User: The target is a putative integrative and conjugative element protein from Streptococcus.

Target sequence: MTTVDKANNFVIVVERRMTQVYKTLSLIGNLSNKRYYEYSNEEVNELFLKLLDKGNEIKKFFLEYSNSRTEFYEKKRNLSSSFHFLSPKLENEKNDNFREIAESRVSKVFGTMNSIANTAYKPNYDYTNQQVEEIFEGYKNKIVEIKGIYSPLEKFLFSTQSKIIIEK

Starting minibinder: SEEREKLEIRFAFLLEKAVSAFLAGDDEAKFRALLEELKSVAEKLFGIPPSSFAPVEGVKFSPDNIDEFKAEMRRVLSAAGVEVRLDD

Predicted complex (target, then binder):
């Protein structure tokens, strides 16, 4: 397989898999609707922190494990696609529904991200450092977008470097 | 009413599960069972005849067709005056 073929295959596979990740993350955003679902701040924070952690875990395959067959497959074997909440559940049907679907969808993101680690192994694929940064910056940015649906900005505050004195 | 609210919650839950099962693409029997239950709830809740879902059932079961599945579902529900959020 030529260098051009390895580079083209990388783009095809990663774009398809990252598109699936984006669609699944958007579906996690659908669970923010309090008419049908209920969730605690702890559950939301846990969910999004675990999604961010998965991104960092998979990025290491590109940054640290990409050139050693033994290390790559050892680390690949240790990947899990399973997500379960450790946060206490709320005792109601809307929370049960939220947790069931959220665990399924986060686990799907984990499985797809784990499959992206396969494209990090350099004997099989060619890619640039810029492409790696684009993948994981895109992933992080999508997570921030979806988390914003759960926690919209309600208050404007100046930074701690500024104080506003209200005289009335 | 309380019974209508419970049906609405169940409908939303079944719809999200069907979307997840379709996107997973690995268990068509599970997806078809979810769709049958969804049709039953839709009939009770909205009066939609189960046969109205024929275009949804006709979408080929593959994750690549998730947008077509969502579009056909939205069209059937919209025709009955039901608005659902299936878009990203």

Expert: Every structure and binding outcome here is predicted rather than measured.

User: Binder V19 rests against target L27. Does V19→L confer improved recognition of the target?

Expert: Yes, predicted recognition improves greatly, and this mutant becomes the incumbent, the design that further swaps build on. Leucine still meets L27, while binder E16 gains a hydrogen bond to target N30 and binder I66 reaches target K23. The longer side chain probably seats the helix better.

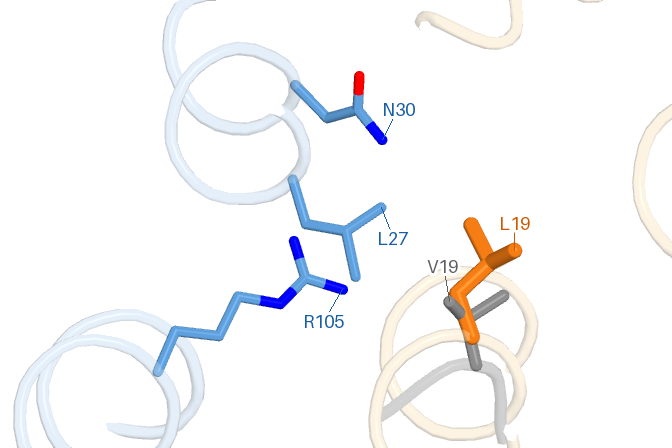
V19→L beside L27, N30 and R105, with the old side chain gray, the new one orange and target residues blue. Each close-up shows one of several predicted models, with close polar atoms joined by dashes; the text counts only contacts that most of the models share.

User: Binder I9 touches target K94, and E16 contacts target N30 and I101 and salt-bridges to R105. Say whether I9→L/E16→L hurts or helps binding.

Expert: It hurts predicted binding badly. No reliable pose emerges. Losing the charge that pairs with R105 is a plausible cause, though the swaps are not separated.

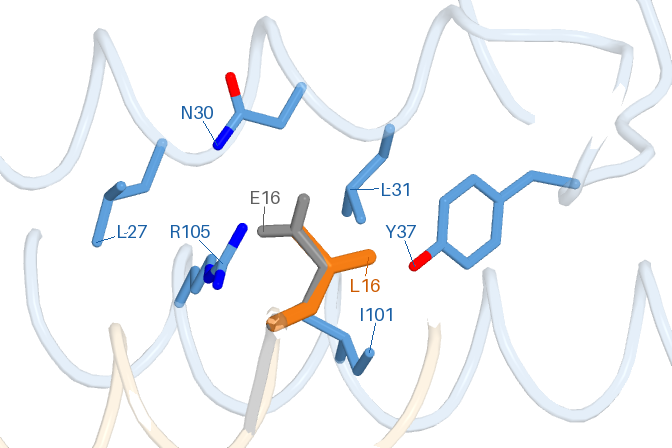
E16→L, overlaid on the earlier pose, near target N30, I101 and R105.

User: Binder E16 and S20 both bond to target R105. Is E16→Y/S20→E harmful or helpful to the complex?

Expert: Very harmful, by prediction. The binder cannot be placed with confidence. Glutamate a turn along the helix apparently cannot stand in for E16, although either swap could be responsible.

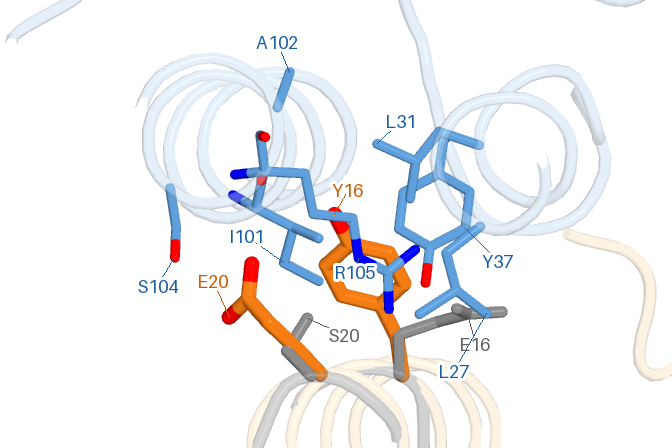
E16→Y/S20→E, overlaid on the earlier pose, near target Y37, I101 and R105.

User: Is it true that E16→D, shortening the acid that meets target N30, I101 and R105, would leave binding unaffected?

Expert: Yes, predicted binding is essentially unaffected, and the incumbent keeps E16. Aspartate retains I101 and the R105 salt bridge, and hydrogen-bonds to target Y37 instead of N30. Charge seems to matter more than length here.

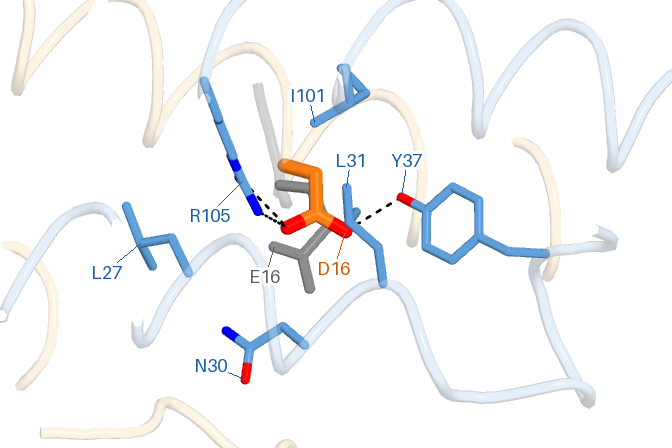
E16→D among target N30, Y37, I101 and R105.

User: Binder D64, in a loop, only grazes target K23. Does D64→W improve recognition?

Expert: No; modelled recognition is about the same, so the swap is dropped. Tryptophan lies against target R16 and T19, but that extra contact seems to bring no net benefit.

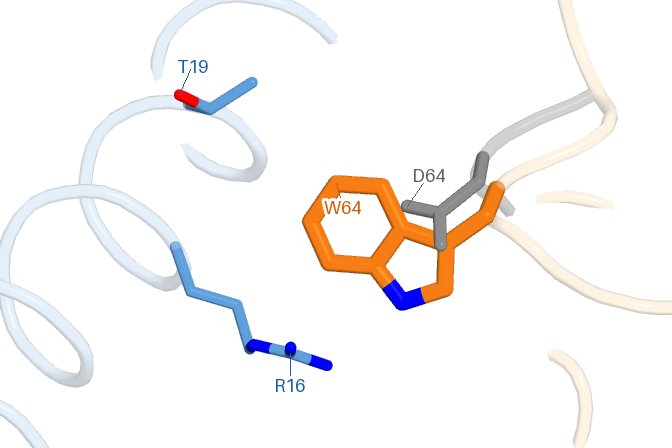
D64→W beside target R16 and T19.

User: Binder A12 sits against target Y36, and F13 against target N97, E100 and I101. Say whether A12→G/F13→I hurts or helps.

Expert: It hurts severely in the prediction. The pose shifts: glycine hardly reaches Y36, and isoleucine meets target Y36, Y37 and N97, leaving E100 and I101. Binder E16 also loses its packing against target N30 and I101. Glycine may loosen the helix, and isoleucine may cover less surface than a ring.

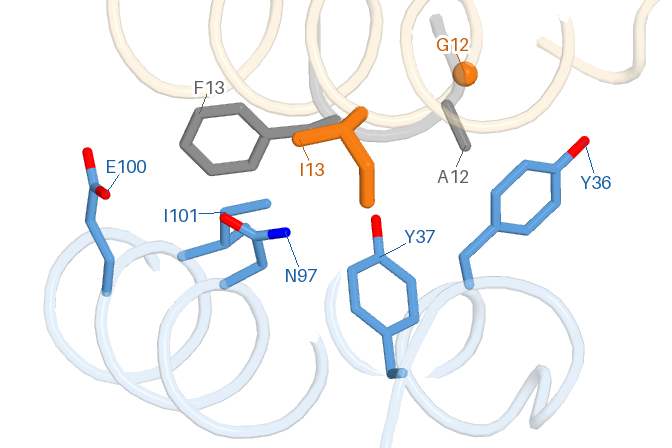
A12→G/F13→I near target Y36, Y37, N97, E100 and I101.

User: Binder K17 salt-bridges to target E100 and leans on I101. Is K17→N harmful or helpful?

Expert: It is predicted to be very harmful. There is no trustworthy pose to inspect, but short, neutral asparagine cannot form that salt bridge, which likely explains the loss.

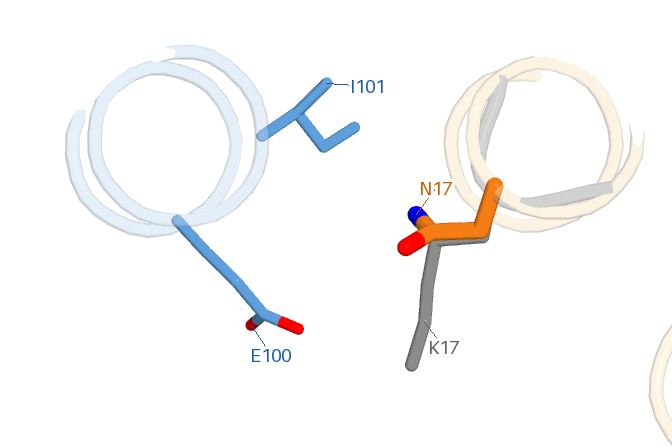
K17→N, overlaid on the earlier pose, near target E100 and I101.

User: Binder A24 just brushes target K108. Is it true that A24→Q would leave binding unaffected?

Expert: Yes, computed binding hardly moves, and A24 stays. Glutamine also only brushes K108, and binder L23 loses its contact with target K23. The amide apparently finds no useful partner.

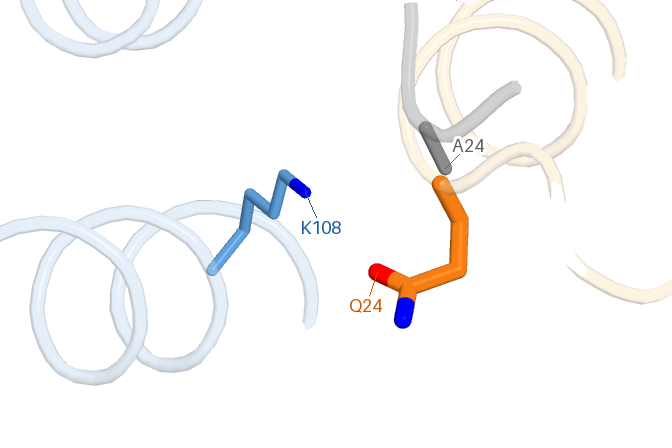
A24→Q beside target K108.

User: The binder's F13 ring covers target N97, E100 and I101. Does F13→Y confer improved recognition?

Expert: Yes, predicted recognition improves, making this the incumbent. Tyrosine keeps those contacts and adds a hydrogen bond to E100. Its hydroxyl probably accounts for the gain, even though binder E16 and K17 ease away from I101.

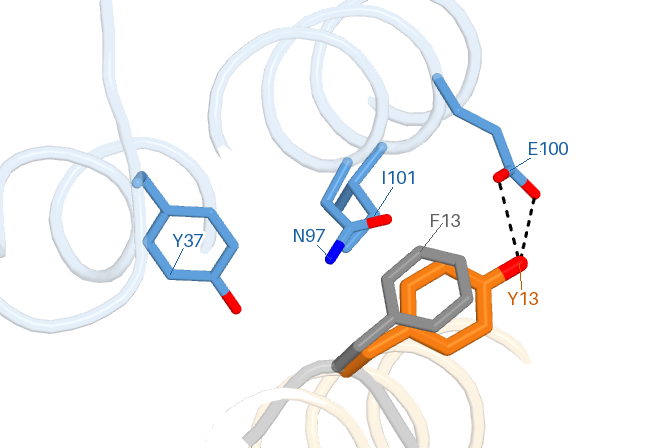
F13→Y against target N97, E100 and I101.

User: Binder loop residues R85 and D87 make no lasting target contact. Say whether R85→A/D87→G hurts or helps.

Expert: It helps predicted binding, and both swaps join the incumbent. The G87 backbone hydrogen-bonds to target N30, which A85 skims, and binder E5 gains a salt bridge to target K94. Glycine's flexibility may let the tail approach, but neither swap can be credited alone.

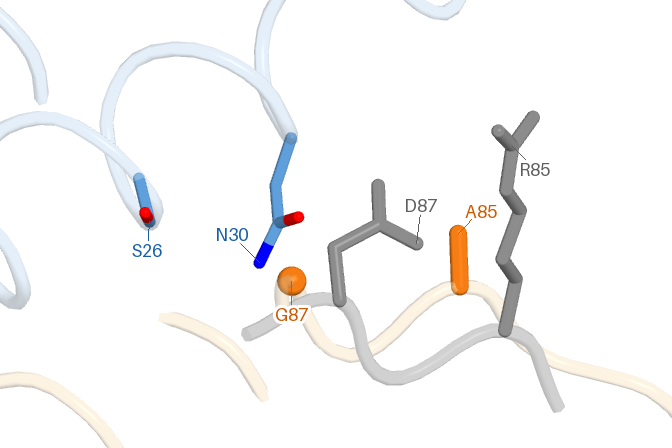
R85→A/D87→G near target S26 and N30.

User: Binder I66, on the fourth helix, contacts target K23, while A85 skims target N30. Is I66→F/A85→Q harmful or helpful to the complex?

Expert: Helpful, as modelled, so this mutant takes over as incumbent. F66 settles on target L27, and Q85 still only skims N30. Binder L23 gains packing and a backbone hydrogen bond with target Q20. The ring plausibly helps bury nonpolar L27, though its effect is not isolated.

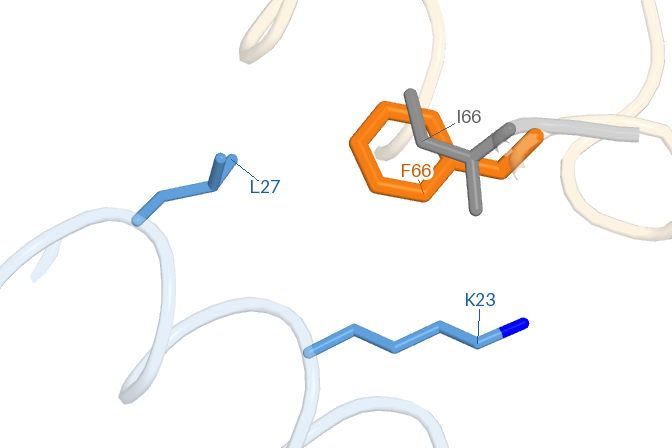
I66→F beside target K23 and L27.

User: Binder L19 also presses on target L27. Is it true that L19→Y would leave binding unaffected?

Expert: No, binding is expected to drop. Tyrosine keeps L27 and binder I9 gains target E93, but binder E16 loses target I101. The ring may be too bulky for a spot that suits leucine.

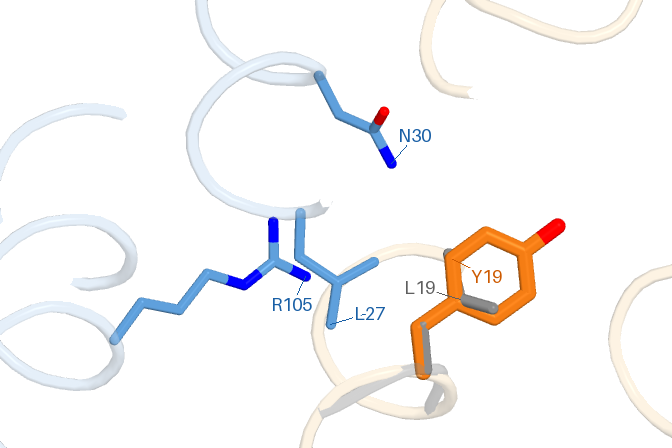
L19→Y near target L27, N30 and R105.

User: With binder L19 on target L27, and A24 at the fringe of target Q20 and K108, does L19→F/A24→L improve recognition?

Expert: No, predicted recognition worsens. Binder F19 and L23 contact L27, and L24 lies against K108, yet binder E16 again loses target I101. That echo of tyrosine suggests rings fit position 19 poorly, although A24→L may contribute.

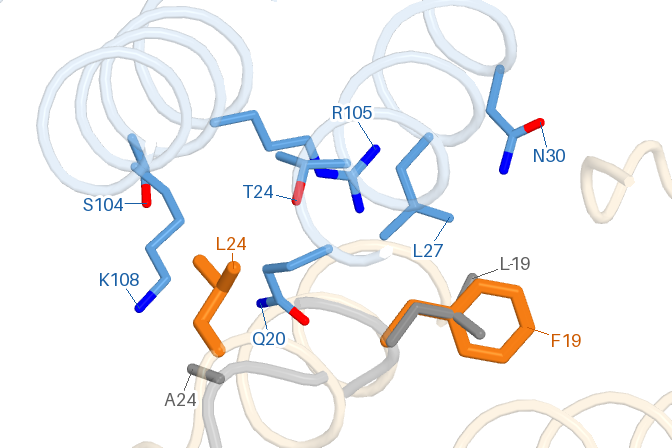
L19→F/A24→L near target Q20, L27 and K108.

User: Binder Y13 covers target N97, E100 and I101, while D67 now scarcely reaches target K23. Say whether Y13→S/D67→W hurts or helps.

Expert: It hurts computed binding greatly. Serine only grazes target Y37, N97 and I101, and tryptophan finds no stable partner. Losing the ring and its hydrogen bond to E100 is probably part of the cost.

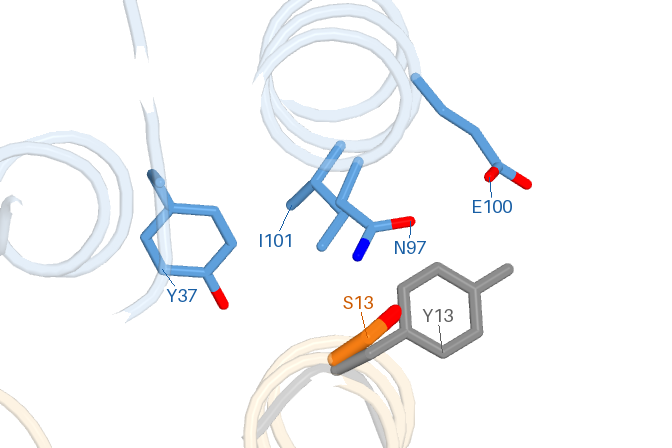
Y13→S near target Y37, N97, E100 and I101.

User: Binder D88 lightly touches target S26. Is D88→H harmful or helpful?

Expert: Neither; it is predicted to be roughly neutral, and the incumbent stands. Histidine makes only glancing contact with target S26, K142 and E145, so this terminal side chain likely matters little.

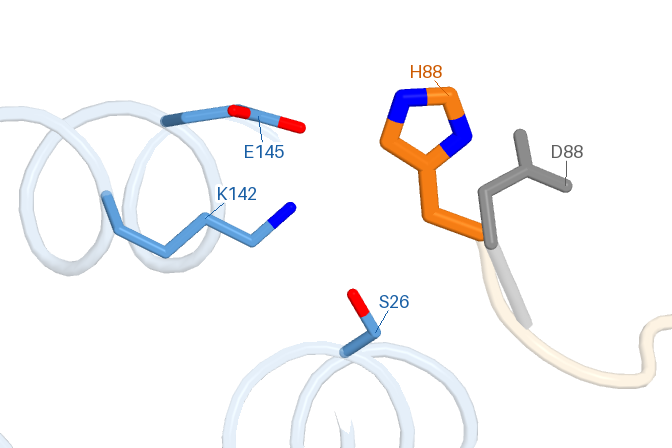
D88→H near target S26, K142 and E145.

User: Is it true that Y13→S alone, removing the ring from target N97, E100 and I101, would leave binding unaffected?

Expert: No, predicted binding drops, so Y13 stays. Serine again makes only faint contacts, apparently too short to replace tyrosine, even as binder K17 regains I101. The loss is smaller than with Y13→S/D67→W, suggesting that D67→W adds harm in that pair.

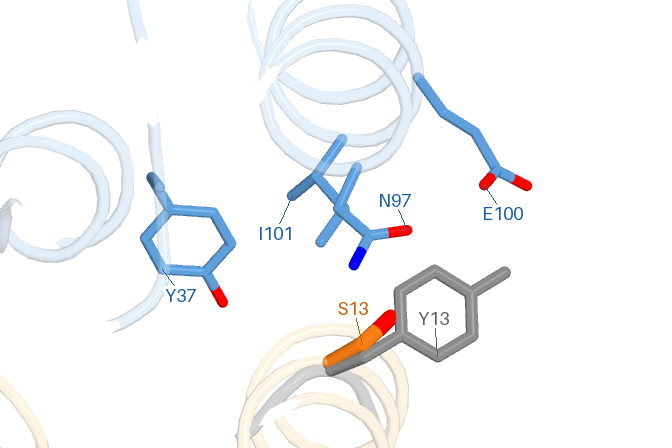
Y13→S on its own beside target Y37, N97, E100 and I101.

User: Which design ranks highest, and what does this target want from a binder?

Expert: The incumbent, carrying F13→Y/V19→L/I66→F/R85→Q/D87→G, is predicted to bind far better than the start, with a confidently modelled interface.

Its sequence: SEEREKLEIRFAYLLEKALSAFLAGDDEAKFRALLEELKSVAEKLFGIPPSSFAPVEGVKFSPDNFDEFKAEMRRVLSAAGVEVQLGD

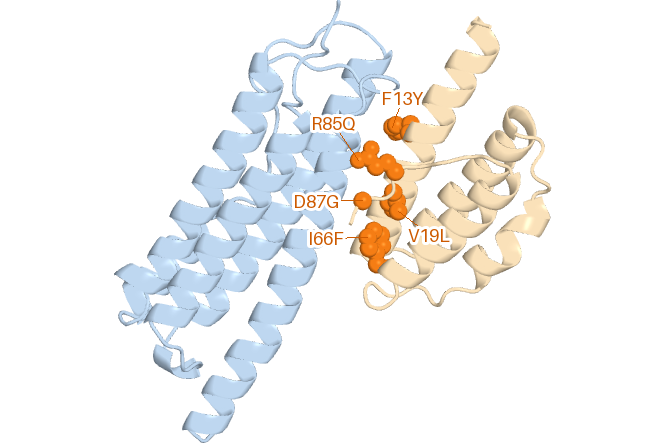
The final complex, with the target pale blue, the binder pale orange and side chains that differ from the start as orange spheres.

The predictions favor an interface carried mainly by the binder's first helix: tyrosine at 13 to cover target N97 and I101 and hydrogen-bond to E100, an acid at 16 for target R105, lysine at 17 for target E100, and leucine at 19 against target L27. Phenylalanine at 66, also on L27, and glycine at 87, by target N30, look favorable too, though each comes with a second swap. Binder positions 24, 64 and 88 tolerate the single swaps tried without gaining from them.

The predictions argue against serine at 13, asparagine at 17 and aromatic rings at 19. From paired swaps, and so less certainly, they also discourage removing the acid at 16, combining glycine at 12 with isoleucine at 13, and placing tryptophan at 67.